Antibody Fv variants against a PH domain-containing protein

The target was a PH domain-containing protein, possibly just one domain of it. The site was largely helical, a hydrophobic patch bordered by charged side chains and an adjoining loop.

Target sequence: MAELTKEERKWLNDVQKVLNRCPSKRLGFATAGDRDITVYDSSFSDLIFIVLERERGDYIPTATKLGAVLGVIYFPSPVESTAG

Starting Fv: VH: QVQLVESGGGVVRPGRSLRLSCAASGFTFSSYSMNWVRQAPGKGLEWVAYIYFGPDNKYYRDSVKGRFTISRDDSKNTLYLQMNSLRTEDTAVYYCARVEYGLDREGKTLVKMDVWGLGTTVTVSS VL: DIVMTQSPLSLSVTPGEPASISCRSSQSLVSSKGYSLLDWYLQKPGHSPQLLIYLASNRASGVPDRFSGSGSGTEYTLKISRVEAEDVGVYYCMQFFKGTGTFGQGTKLEIK

Backbone model:
């Protein structure tokens, strides 16, 4: 059975508190299974999907080409991409 | 002024090659996707090829695949169409046209093919 | 390829009267986000095509408000509320949704 340590539990709670303070719904988040969480302007989401349906590309490179990327957050370990 | 100018058209025999150019000015060429569209004499418009503003995303109508190659040189603000193994059915006026992907001033999705060149004439005859 | 079928192929209209042009696609043109990827163009005699309507219903810059587009799925309509002499030319619908672009056959509009 996996359990959190006291230090891990506190850290997760602190991260969740910071995330809950996100200032707007404009910030979108995307990952490609590495430590990077790409932050993009979610007002571009519909446009990104239109391009992907036409071009058969990848989400993050398409968002970058469209000028939608705002920044990056680094996670302490890779963020696994699972089939969905 | 936003402008597209095609060149390189001419009269050739079947089986020969031509290279069309489309010179762009008045806008950031590298930020736009580009099409070639043709129109045979007395006929309607026909899409030919498309290049996304990344280097490897190229699409062709089936009848030109393997014979035509679309390309771009962003440092020269120029779109190209290399036309090999030309056939009589390739006879047409060839237009280049830009595609804008973006958001309007109100943040609404915008996808439009808004600027067209004047065309260059290709005649393929035996 | 997606087949685009326009109707009628020819119109003769008295100035000041309305005109309507239909465009039908062999497949839905609606993206996963609900946008209809259908454009309308006018080619005036001796000129390059010009964009009238994009994403089914949005007028391009400088296009008079007497032009309107509507429809979704496989059925689209261009309407001109009051035809003027400058509206003469050939109207095309176009899709560019699934890998390749396709134009309709064109609708020639003339003034009576």

Residues are numbered sequentially along each chain, not by an antibody scheme. At the start, CDR-H3 covered target Phe44, Leu47, Ile50 and Val51, while CDR-H2 reached Glu55, Lys65 and Leu66. The light chain lay along the target helix from Asp46 to Arg54. All structures and changes in binding described here were computed, not measured.

The first variant, heavy Val111Gln, was far less likely to bind than the starting design, by the model. This CDR-H3 valine had rested against target Ile50, and with glutamine the complex could not be placed reliably. A longer, polar side chain probably suited that hydrophobic spot poorly.

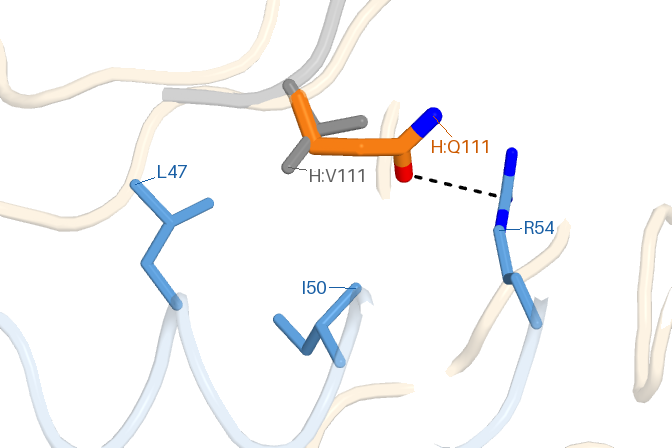
Heavy Val111Gln is shown with the old side chain in gray, the new one in orange, and target Leu47, Ile50 and Arg54 in blue. Only one of the repeated predictions is pictured each time, with dashes for its possible hydrogen bonds; some don't hold up in repeat predictions, and the text doesn't count them.

Light Gly99Asp, in CDR-L3, was predicted to be tolerated, with no real gain. The glycine had only grazed target Arg54, whereas the aspartate formed a salt bridge with target Arg56. The cost of desolvating the charges may have cancelled the benefit, and the starting design remained the running best.

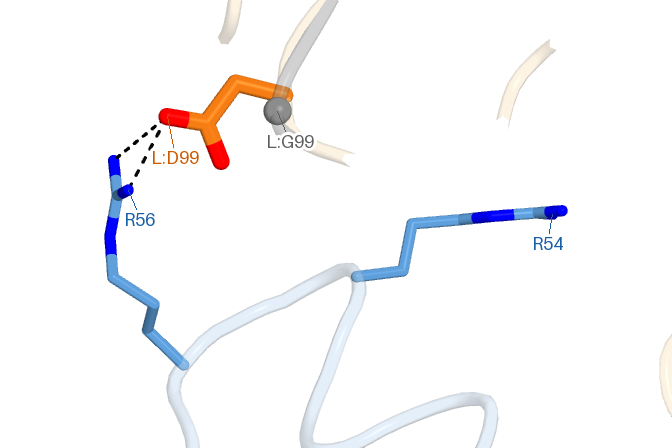
Light Gly99Asp is shown beside target Arg54 and Arg56.

Heavy Tyr52Gln/Gly102Tyr was expected to be a much weaker binder. Tyr52 in CDR-H2 had packed against target Val51 and Glu55, and Gly102 in CDR-H3 had just brushed target Leu47. No dependable structure emerged, so lost packing at one position could not be separated from possible crowding at the other.

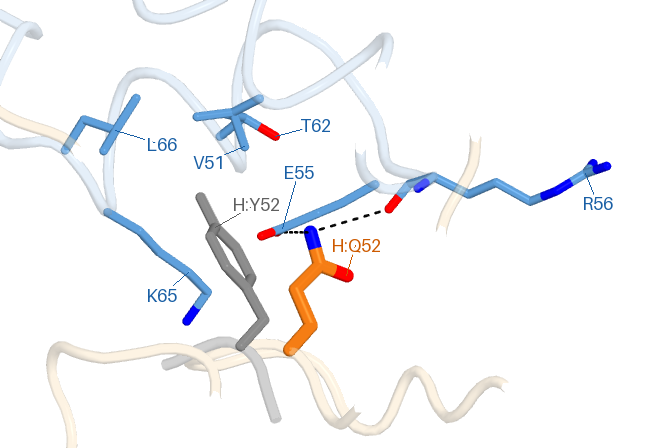
Heavy Tyr52Gln is shown among target Val51, Glu55, Arg56, Lys65 and Leu66.

Heavy Tyr50Trp/Leu103Tyr was predicted to be severely damaging. Tyr50 in CDR-H2 had hydrogen-bonded to target Glu55, while Leu103 in CDR-H3 lay against target Ser43 and Phe44. Either larger side chain may have fitted badly, but the binding mode was too uncertain to tell.

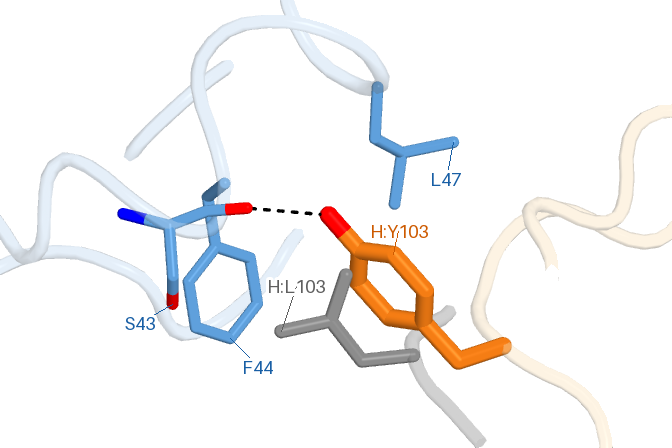
Heavy Leu103Tyr appears with target Ser43, Phe44 and Leu47.

Combining heavy Val111Asp with light Tyr35Leu made binding less likely, by the model. Both original residues had touched target Ile50, and the CDR-L1 tyrosine had also hydrogen-bonded to target Asp46. The new contacts could not be established, though a charge beside Ile50 and the missing hydroxyl were both plausible costs.

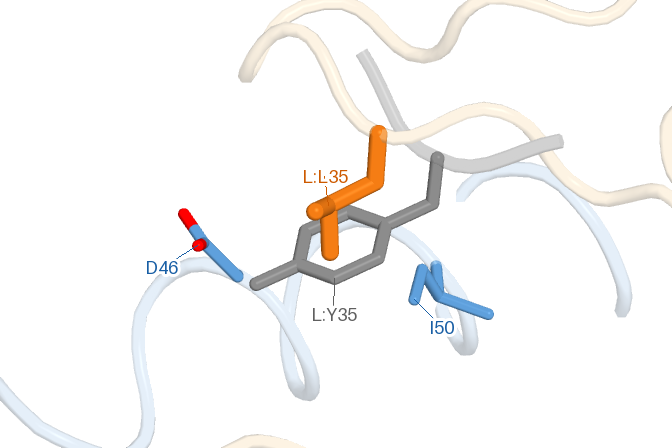
Light Tyr35Leu appears with target Asp46 and Ile50.

Heavy Leu110Ile with light Gly99Ala was predicted to be advantageous, and the variant became the running best. Heavy residue 110 stayed at the fringe of target Leu47. Light Ala99, however, packed against target Arg54 and made a main-chain hydrogen bond with its backbone, where glycine had hardly made contact. That suggested a role for the alanine, although neither substitution was tested alone.

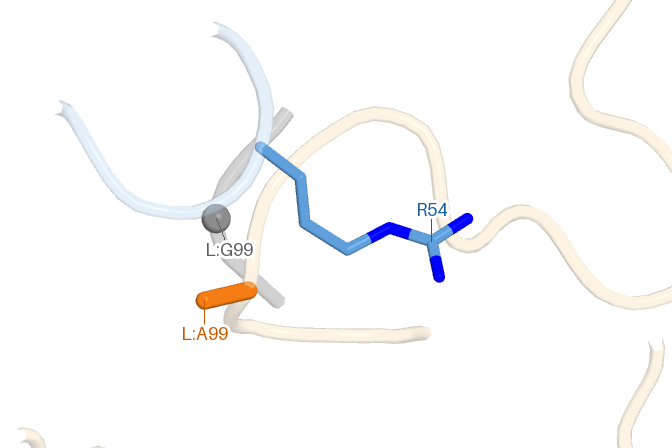
Light Gly99Ala is shown next to target Arg54.

On that background, light Lys33Arg/Phe96Trp was about as likely to bind as before, by the model. Arg33 in CDR-L1 kept the lysine's packing against target Asp46 and Phe49, adding a salt bridge to Asp46 and a hydrogen bond to Ser45. Trp96 in CDR-L3 engaged target Arg54 as phenylalanine had. Light Ala99 lost its backbone bond, perhaps offsetting the gains, and the pair was not kept.

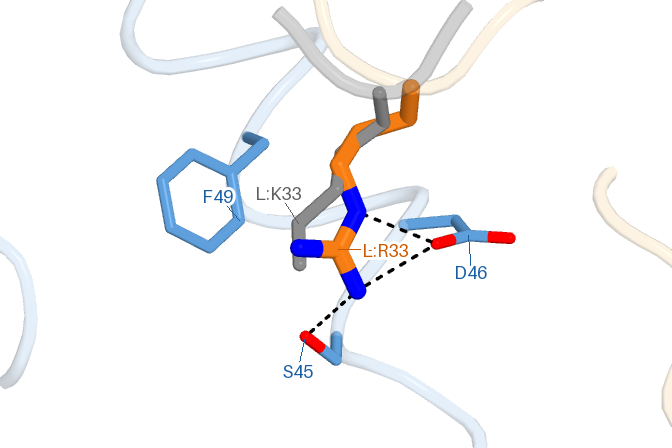
Light Lys33Arg is drawn with target Ser45, Asp46 and Phe49.

A far weaker binder was expected from heavy Thr109Trp. The small CDR-H3 threonine had sat against target Leu47, and the variant gave no trustworthy complex. The indole was probably too large for the space between loop and helix.

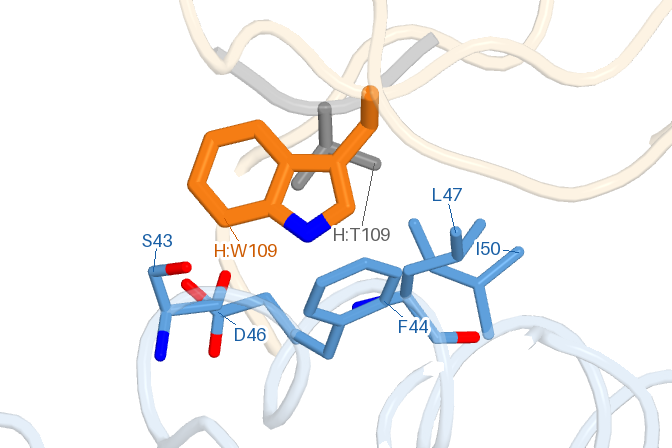
Heavy Thr109Trp is drawn with target Ser43, Phe44, Asp46, Leu47 and Ile50.

Heavy Pro55Asn/Thr109Pro was expected to be a stronger binder, and both substitutions joined the running best. Pro109 extended the threonine's contact with target Leu47 to Asp46 and Ile50, and heavy Leu103 now reached Leu47 too. Position 55 in CDR-H2 had no consistent contact before or after. The compact proline may have settled CDR-H3 against the helix, but an indirect contribution from Asn55 could not be excluded.

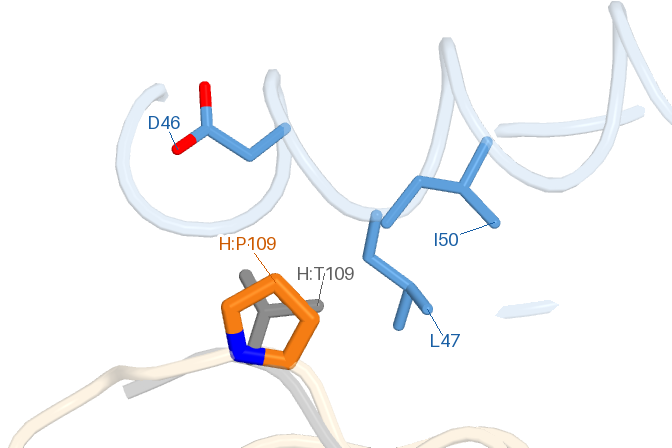
Heavy Thr109Pro is shown beside target Asp46, Leu47 and Ile50.

Heavy Tyr52Glu made binding more likely, by the model, and was carried forward. The glutamate gave up the tyrosine's contact with target Val51 but formed a salt bridge with Lys65 and a hydrogen bond to the Arg56 backbone. The backbones of heavy Phe53 and Lys58 also bonded to target Lys65 and Arg56, respectively. These gains apparently outweighed the nearby like charge of target Glu55 and the packing lost by heavy Phe53 on target Leu66 and heavy Leu103 on target Ser43.

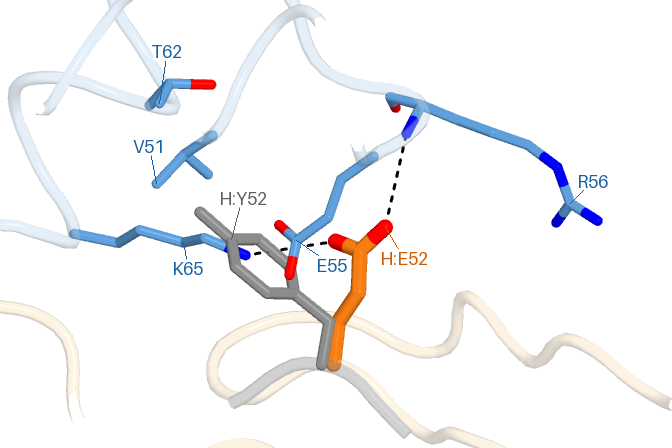
Heavy Tyr52Glu is shown among target Val51, Glu55, Arg56 and Lys65.

Heavy Tyr101Met with light Ser32Ile was predicted to be damaging. The CDR-H3 tyrosine had spanned target Leu47, Val51, Arg54 and Leu66 and hydrogen-bonded to Arg54, whereas methionine retained only Val51. In CDR-L1, isoleucine traded the serine's hydrogen bonding with target Glu53 for packing against Phe49. Either loss could have been responsible.

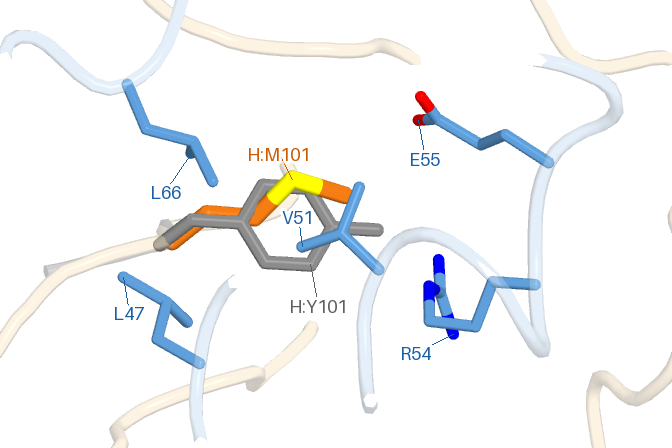
Heavy Tyr101Met appears with target Leu47, Val51, Arg54 and Leu66.

Light Phe96Gly was predicted to be tolerated, leaving the running best unchanged. The ring's packing against target Arg54 disappeared, but the backbone hydrogen bond survived. Although some packing was lost elsewhere too, heavy Tyr50 and Tyr101 gained hydrogen bonds to target Arg54 and Glu55, respectively, which may have compensated.

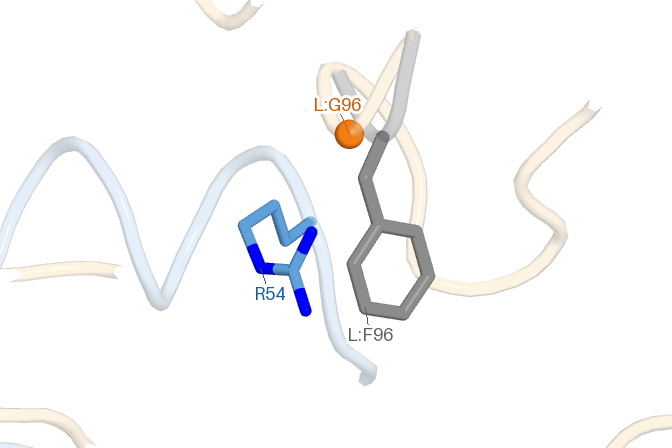
Light Phe96Gly is drawn next to target Arg54.

By the model, heavy Tyr101Trp/Gly107Ala was much less likely to bind. Tryptophan still covered target Val51, Arg54 and Leu66 but lost Leu47 and the hydrogen bond to Arg54, while residue 107 only skimmed target Ser43 either way. Light Lys98 and Ala99 also lost their bonds to the target backbone. The larger ring may have disturbed the neighbouring light chain, or alanine may have strained CDR-H3.

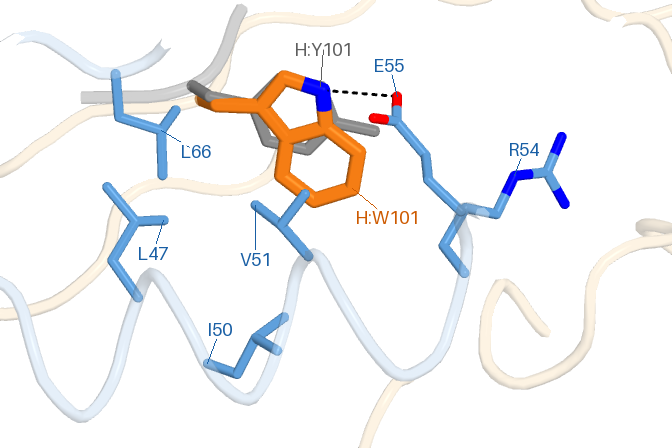
Heavy Tyr101Trp is shown among target Leu47, Ile50, Val51, Arg54 and Leu66.

Light Lys98Gln was expected to be neither a stronger nor a weaker binder, and was not retained. The CDR-L3 lysine's hydrogen bond to the backbone of target Glu53 gave way to one from the glutamine's backbone to target Arg54. Heavy Tyr50 and Tyr101 gained hydrogen bonds as some packing on Arg54 was lost, apparently an even exchange.

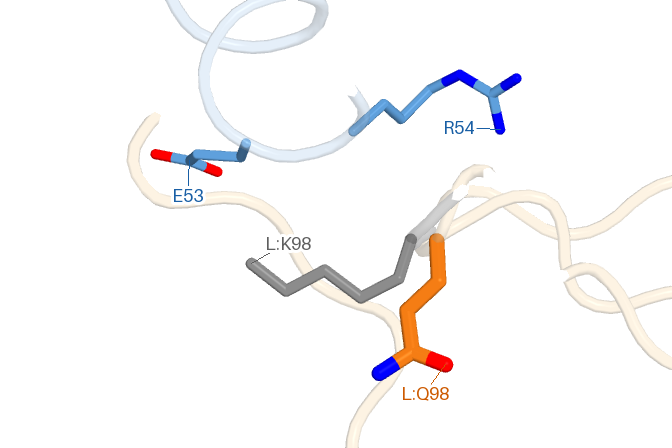
Light Lys98Gln appears with target Glu53 and Arg54.

Heavy Asn57Gln with light Phe96Asp was expected to be a weaker binder. Gln57 in CDR-H2 hydrogen-bonded to target Arg56, which asparagine had scarcely reached, and Asp96 replaced ring packing on target Arg54 with a salt bridge. Meanwhile heavy Phe53 lost its bond to target Lys65, and heavy Val111 its contact with target Ile50. Glycine had been tolerated at light 96, so losing the ring was an unlikely sole cause, and the contacts gave no clear explanation.

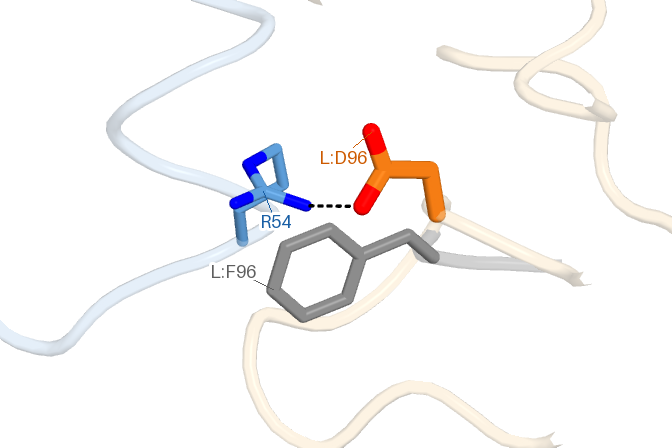
Light Phe96Asp is shown beside target Arg54.

Heavy Tyr50Lys/Leu103Trp was predicted to be highly damaging. Tyr50 had bonded to target Glu55, and Leu103 had nestled against target Phe44 and Leu47. Lysine might in principle have paired with the glutamate, but no reliable arrangement was found. As before, these positions changed together, so neither could be singled out.

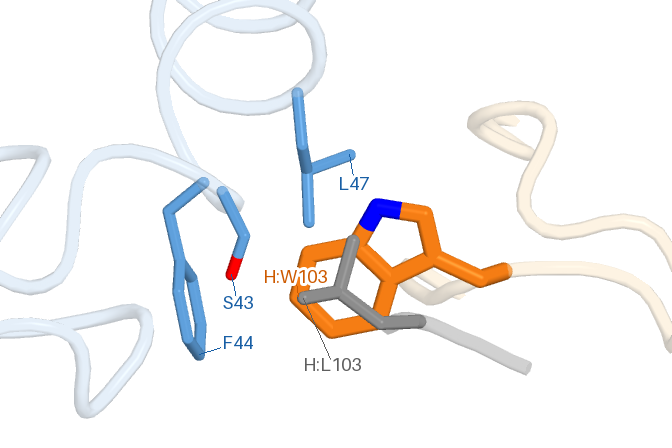
Heavy Leu103Trp is drawn with target Ser43, Phe44 and Leu47.

The best design overall carried heavy Tyr52Glu/Pro55Asn/Thr109Pro/Leu110Ile and light Gly99Ala. It was expected to be a far stronger binder than the start, and its interface was predicted with confidence.

Final Fv: VH: QVQLVESGGGVVRPGRSLRLSCAASGFTFSSYSMNWVRQAPGKGLEWVAYIEFGNDNKYYRDSVKGRFTISRDDSKNTLYLQMNSLRTEDTAVYYCARVEYGLDREGKPIVKMDVWGLGTTVTVSS VL: DIVMTQSPLSLSVTPGEPASISCRSSQSLVSSKGYSLLDWYLQKPGHSPQLLIYLASNRASGVPDRFSGSGSGTEYTLKISRVEAEDVGVYYCMQFFKATGTFGQGTKLEIK

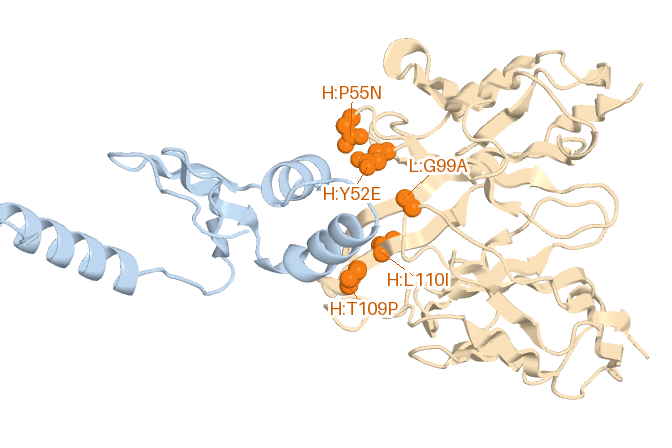
The whole final complex is shown with the target in pale blue, the binder in pale orange, and side chains that differ from the start as orange spheres.

Taken together, the predictions favored modestly sized nonpolar side chains over target Phe44, Leu47 and Ile50, supplied by heavy Leu103, Pro109 and Val111, with heavy Tyr101 linking the hydrophobic patch to target Arg54. Around the rim they favored an acid at heavy 52 facing target Lys65. The best design also kept hydroxyl-bearing partners, heavy Tyr50 for target Glu55, light Ser32 for target Glu53 and light Tyr35 for target Asp46, though none was varied alone. A small alanine at light 99 fitted against target Arg54, while light 96 and 98 allowed some latitude.

The predictions argued against polar side chains at heavy 111 and tryptophan at heavy 109. From paired substitutions only, they also disfavored large aromatics at heavy 103 and replacing the tyrosines at heavy 50 and 101. An added salt bridge did not by itself ensure better predicted binding, and the one that accompanied a gain came with new backbone hydrogen bonds.